Interviewer: The target is YajQ, a cyclic di-GMP-binding protein from Salmonella typhimurium.

Its sequence: MPSFDIVSEVDLQEARNGVDNAVREVESRFDFRGVEATIELNDANKTIKVLSESDFQVNQLLDILRAKLLKRGIEGASLDVPDEFVHSGKTWYVEAKLKQGIESAVQKKIVKLIKDSKLKVQAQIQGEEIRVTGKSRDDLQSVMALVRGGDLGQPFQFKNFRD

The starting 75-residue minibinder: MSKAEIIREKMKIFLEIARQVLDMLSDIYEYIKKNKKKLSSSELAELKSQQKRLYAIKDALNEYLIALEEELEKQ

Backbone model:
Amino acid sequence: MPSFDIVSEVDLQEARNGVDNAVREVESRFDFRGVEATIELNDANKTIKVLSESDFQVNQLLDILRAKLLKRGIEGASLDVPDEFVHSGKTWYVEAKLKQGIESAVQKKIVKLIKDSKLKVQAQIQGEEIRVTGKSRDDLQSVMALVRGGDLGQPFQFKNFRD
Amino acid sequence: MSKAEIIREKMKIFLEIARQVLDMLSDIYEYIKKNKKKLSSSELAELKSQQKRLYAIKDALNEYLIALEEELEKQ
């Protein structure tokens, strides 16, 4: 029976490359000369810590980071940045999280979206992914279009196509 | 005055200009943050447009300062 998987994946090597490019950009700028400014990827936690000497500067670093991640194919929606930054001593920082896998609340929204469409498909949550099964390839394409058109707060990829 | 001394004087001037542009960007950032609930969409768009223009000026200053620093290294 035709099927595919809905996933939300981040390539950590490309995230590393984007972070390294962002660090080089920060090091080349006179904006940060004499200013503590760091961007650090933690592979295990899938977080990027962004630190400087003011919340304005943290936002400048975040703008550089997002641009470099985008050049590596990592959309801004893949990065969860807390609304409030932490002020600690003379520095400000934020820990942004790379969204690996479909968030539980987003999985429920996708399942509801598919159910409300009345398309003849079955959506099954499988860990951090969703499997969509149906008899009609046209219906499967309709599900992909529906998910692409949704404003669901994460980017998605469609993989593991089966007949 | 040597070529190197001329270059250093130029860098000093443009670093001060860059610092003032960064101060203006910081002021706009703080204004938007403070007035987020009060700003209309058109007012926010105008402020964002001003930020974009100032970042372009800052980027041009940064490029020139890098070029001056590279020229200084040749001396």

What is the site like?

Designer: A target loop presents Phe30 among Arg29, Asp31 and Arg33, while a helix presents Phe56 beside Asp55 and Asn59. All structures and outcomes here are computer predictions, not measurements.

Interviewer: In binder helix 1, Ser26 rests on target Phe56, as does Tyr29, which hydrogen-bonds to target Asp55 and Asn59. Lys52, in helix 2, has no steady contact. Could Ser26Gly, Tyr29Trp and Lys52Asn weaken the interaction?

Designer: Yes, they probably weaken predicted binding, so the start remains our baseline, the best design so far. Trp29 reaches target Phe85 but loses both hydrogen bonds, and Gly26 only grazes target Phe56. Glycine may cost both packing and helix stability.

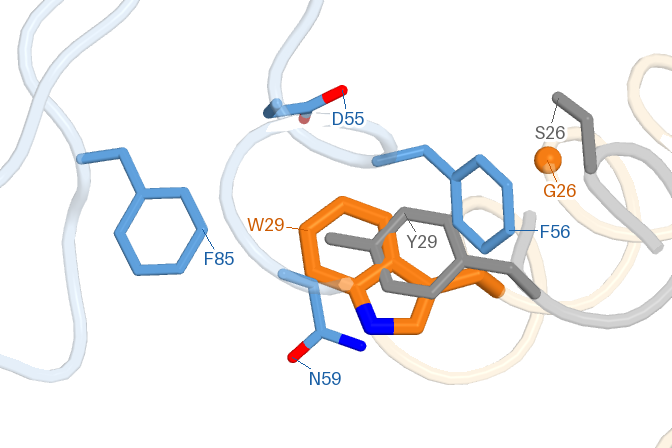
Tyr29Trp and Ser26Gly, with old side chains gray, new ones orange, and target Asp55, Phe56, Asn59 and Phe85 blue. In every panel, a dashed line is a polar contact in that particular model; the discussion ignores those that don't recur across predictions.

Interviewer: Binder Leu25, in helix 1, also contacts target Phe56. Would Leu25Ala with Tyr29Trp bind any differently from the baseline?

Designer: Yes, more weakly in the prediction, so both are dropped. No reliable bound arrangement emerges, leaving no contacts to explain why.

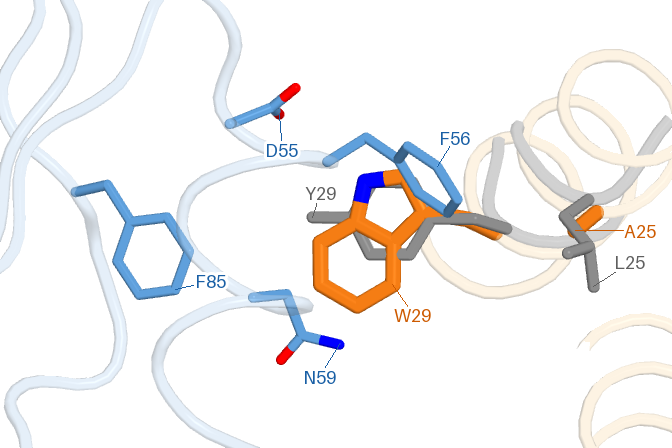
Tyr29Trp and Leu25Ala, with target Asp55, Phe56, Asn59 and Phe85.

Interviewer: Again at the positions facing target Phe56, is the Ser26Ala, Tyr29Trp variant a poorer binder?

Designer: No, it is predicted to be better, and becomes the baseline. Ala26 stays against target Phe56, while Trp29 covers target Asp55, Phe56, Asn59 and Phe85. Helix-friendly alanine and the broader ring may both contribute.

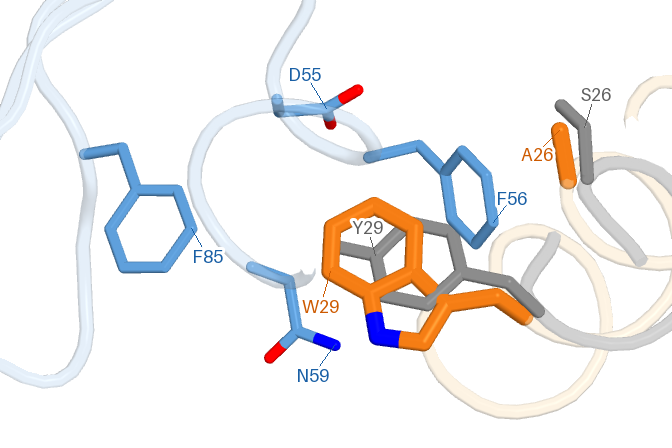
Tyr29Trp and Ser26Ala, with target Asp55, Phe56, Asn59 and Phe85.

Interviewer: Binder Lys58, in helix 2, forms a salt bridge with target Asp31, near target Arg29. I'm deciding whether to order Lys58Arg. Does it bind better or worse?

Designer: Better; predicted binding improves, and it is kept. Arg58 loses that bridge and stays near the like-charged target Arg29, which now pairs with binder Asp59 and touches binder Asn62. The benefit may come indirectly, through these neighbours.

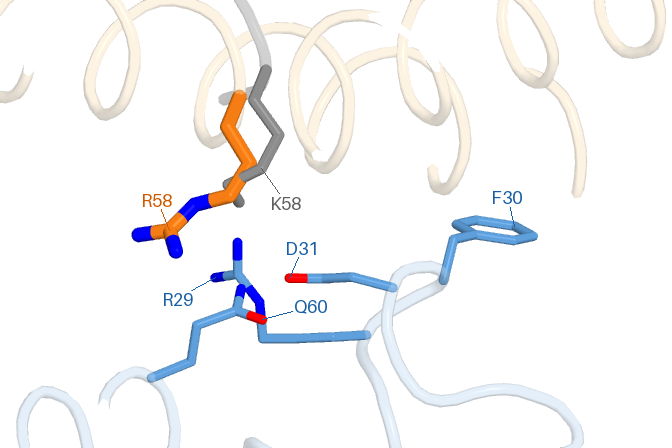
Lys58Arg, with target Arg29, Phe30, Asp31 and Gln60.

Interviewer: Could Asp59Leu, replacing that partner of target Arg29, weaken the interaction?

Designer: Yes, it is expected to weaken it greatly, so Asp59 stays. Leu59 finds no steady partner, and binder Trp29 leaves target Phe85. The lost salt bridge may contribute, but other contacts shift too, so it need not be the cause.

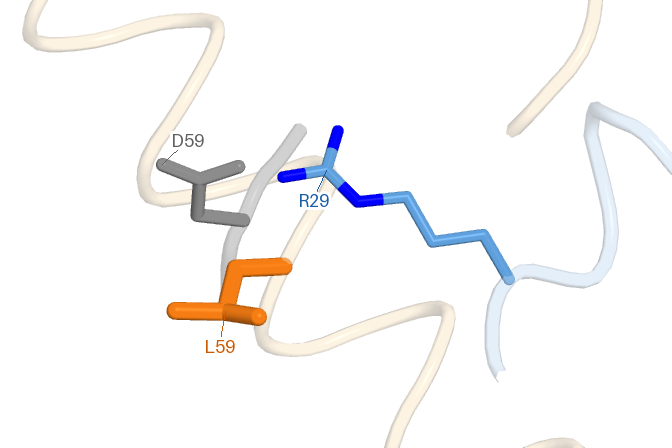
Asp59Leu, with target Arg29.

Interviewer: Binder Asn62 touches target Arg29 and hydrogen-bonds to the target's Phe30 backbone; Leu25 meets target Phe56. Would Leu25Ala with Asn62Asp bind any differently?

Designer: No, essentially no differently as modelled, and neither is kept. Ala25 still reaches target Phe56. Asp62 keeps the hydrogen bond but sits near negative target Asp31. Binder Asp59 loses its bridge while binder Tyr55 engages target Phe56 and Gln60, so gains and losses may cancel.

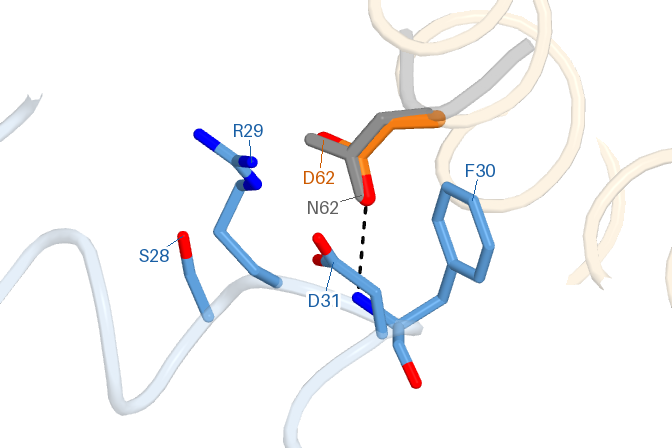
Asn62Asp, with target Ser28, Arg29, Phe30 and Asp31.

Interviewer: Binder Ile66, in helix 2, lies against target Phe30. Is Ile66Ser a poorer binder?

Designer: No, it is predicted to be equivalent, and the baseline stands. Ser66 makes no lasting contact, but binder Leu61 now meets target Phe30, perhaps compensating.

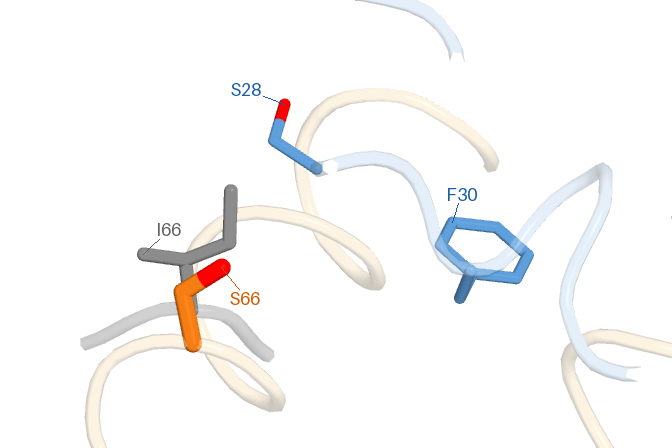
Ile66Ser, with target Ser28 and Phe30.

Interviewer: Binder Leu15, in helix 1, touches target Phe30; Tyr55, in helix 2, grazes target Phe56, Asn59 and Asp63. If I order Leu15Phe with Tyr55Leu, is binding better or worse?

Designer: Neither; computed binding is about the same, so both are set aside. Phe15 contacts target Phe30 and Arg33, Leu55 disengages, and binder Lys36 pairs with target Glu84. These contacts apparently bring no net benefit.

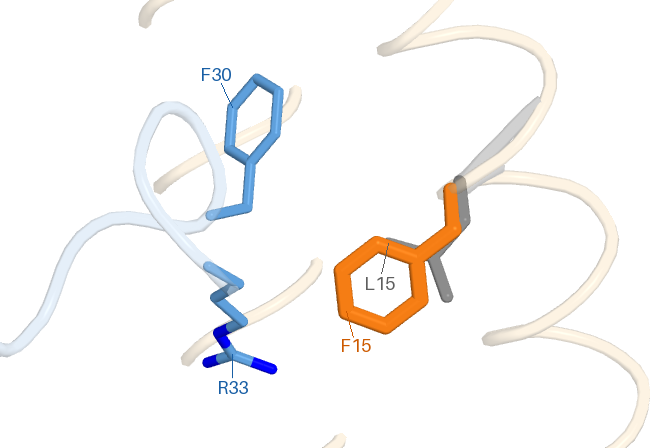
Leu15Phe, with target Phe30 and Arg33.

Interviewer: Binder Trp29 spans target Asp55, Phe56, Asn59 and Phe85, while Lys52 remains unengaged. Could Trp29Tyr with Lys52Asn weaken the interaction?

Designer: Unlikely; it is predicted to stay similar, and the baseline holds. Tyr29 loses only target Phe85, and Asn52 has no steady partner. This suggests either ring serves, and that Ala26 mattered in the earlier gain.

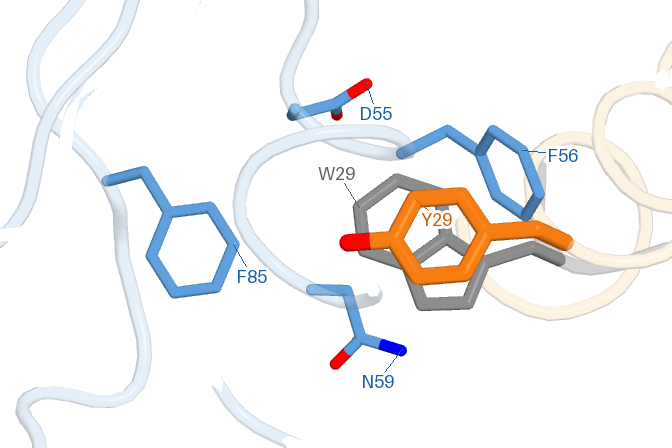
Trp29Tyr, with target Asp55, Phe56, Asn59 and Phe85.

Interviewer: Binder Arg58 sits near target Arg29. Would the charge reversal Arg58Asp bind any differently?

Designer: No, modelled binding is essentially unchanged, so Arg58 remains. Asp58 bridges to target Arg29 but lies near target Asp31. Either charge probably meets both attraction and repulsion here.

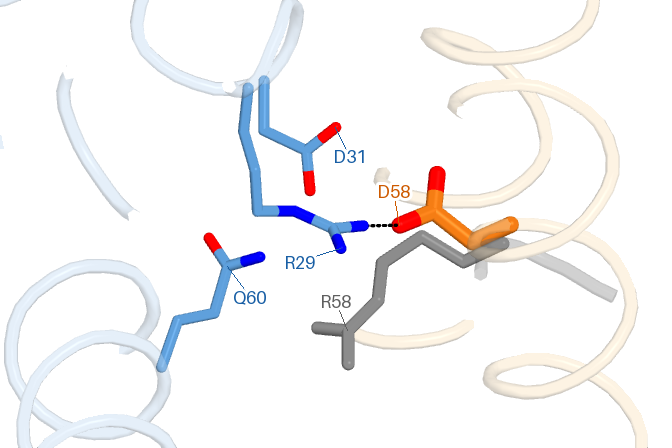
Arg58Asp, with target Arg29, Asp31 and Gln60.

Interviewer: Binder Asn62 and Ile66 both contact target Phe30. Is the Asn62Asp, Ile66Asp variant a poorer binder?

Designer: Yes, far poorer in the prediction, and it is dropped. Its placement on the target is too uncertain to read contacts. Asp62 and Ser66 are tolerated in separate trials, so the trouble may be charge at 66, or two added acids near target Phe30 and Asp31.

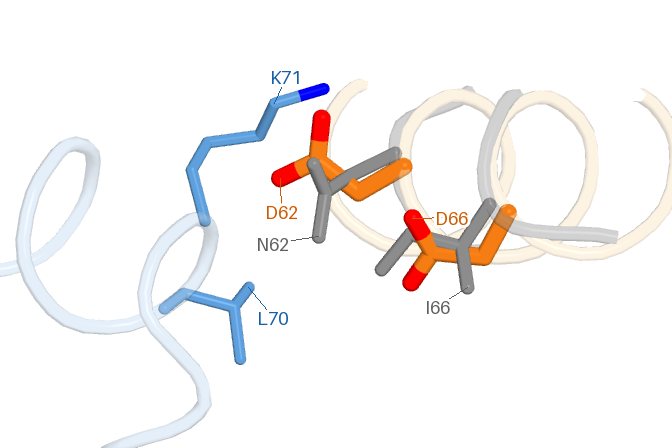
Asn62Asp and Ile66Asp, with the old binder laid onto the new pose, and target Leu70 and Lys71.

Interviewer: Binder Leu65, in helix 2, also rests on target Phe30. I'm considering ordering Leu65Ile. Better or worse?

Designer: Worse; predicted binding drops, so Leu65 stays. Ile65 still touches that ring, but binder Asn62 loses its hold on the target loop. Branching closer to the backbone may alter how the helix sits.

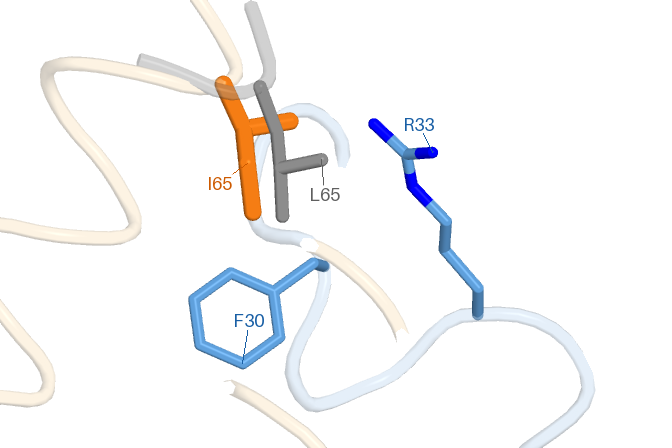
Leu65Ile, with target Phe30 and Arg33.

Interviewer: Binder Leu25 meets target Phe56, Glu30 in helix 1 lies near like-charged target Asp55, and Asn62 contacts target Arg29 and Phe30. Could Leu25Ala, Glu30Arg and Asn62Leu weaken the interaction?

Designer: Unlikely; they are predicted to strengthen it, and all enter the baseline. Arg30 takes over from binder Lys33 in bridging to target Asp55. Leu62 trades the hydrogen bond for packing across target Arg29, Phe30 and Asp31. Ala25 retains target Phe56, joined by binder Leu22 and Tyr55, though binder Asp59 loses its bridge. Relieved repulsion and broader packing plausibly help, but no substitution is isolated.

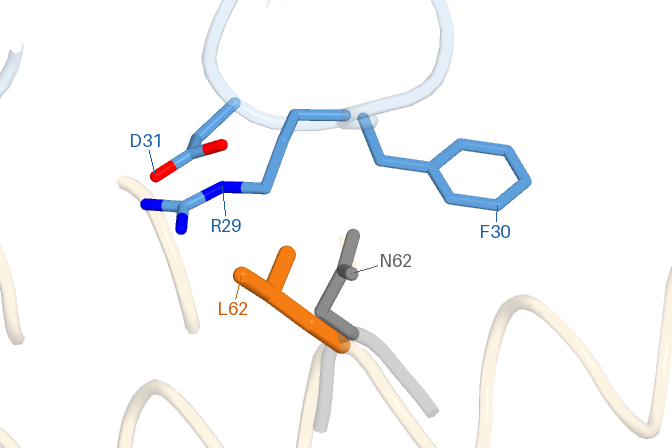
Asn62Leu, with target Arg29, Phe30 and Asp31.

Interviewer: In binder helix 1, Leu22 contacts target Asp31 and Phe56, and Lys33 brushes target Asp83 and Phe85. In helix 2, Glu69 touches target Phe30 and pairs with target Arg33. Would Leu22Ile, Lys33Asn and Glu69Pro change binding?

Designer: Yes, it is predicted to be far weaker, and none is kept. Ile22 retains its contacts, but Asn33 and Pro69 disengage, and binder Met11, Leu15 and Ala25 lose their hold on the target's rings. Proline removes the salt bridge and may distort the helix, although the other substitutions could contribute.

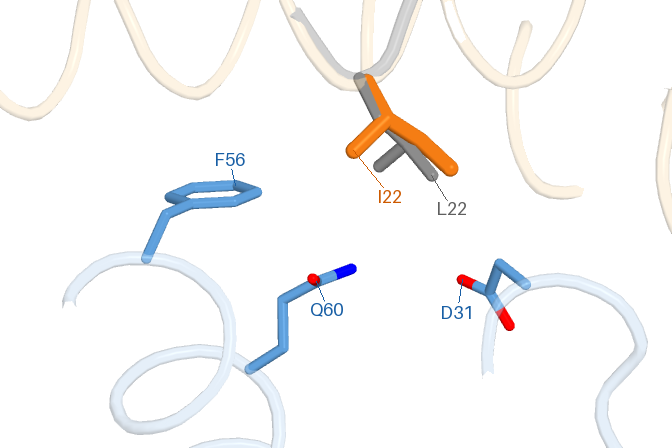
Leu22Ile, with target Asp31, Phe56 and Gln60.

Interviewer: Which design is best overall?

Designer: The one carrying Leu25Ala, Ser26Ala, Tyr29Trp, Glu30Arg, Lys58Arg and Asn62Leu. It is predicted to bind far better than the start, with a confidently modelled interface.

Its sequence: MSKAEIIREKMKIFLEIARQVLDMAADIWRYIKKNKKKLSSSELAELKSQQKRLYAIRDALLEYLIALEEELEKQ

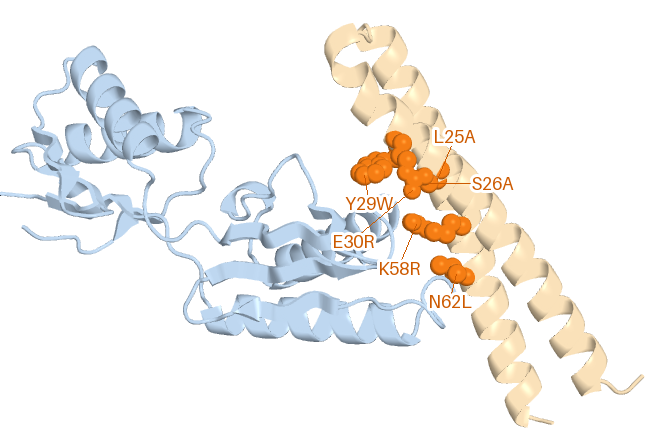
The final complex, with the target pale blue, the binder pale orange, and side chains that differ from the start as orange spheres.

Interviewer: What does this target want from a binder?

Designer: The predictions favor nonpolar cover for two target phenylalanines. Target Phe56 takes binder Leu22, alanines at 25 and 26, Tyr55, and an aromatic ring at 29. Target Phe30 takes binder Met11, Leu15, Leu62, Leu65 and the more forgiving Ile66. Opposite charges flank these patches: binder Arg30 for target Asp55, and binder Glu69 for target Arg33.

On the binder, they also favor keeping Asp59 and choosing arginine over lysine at 58, where aspartate does about as well. They disfavor leucine at 59 and isoleucine at 65 and, from combined substitutions only, paired acids at 62 and 66, proline at 69 and probably glycine at 26.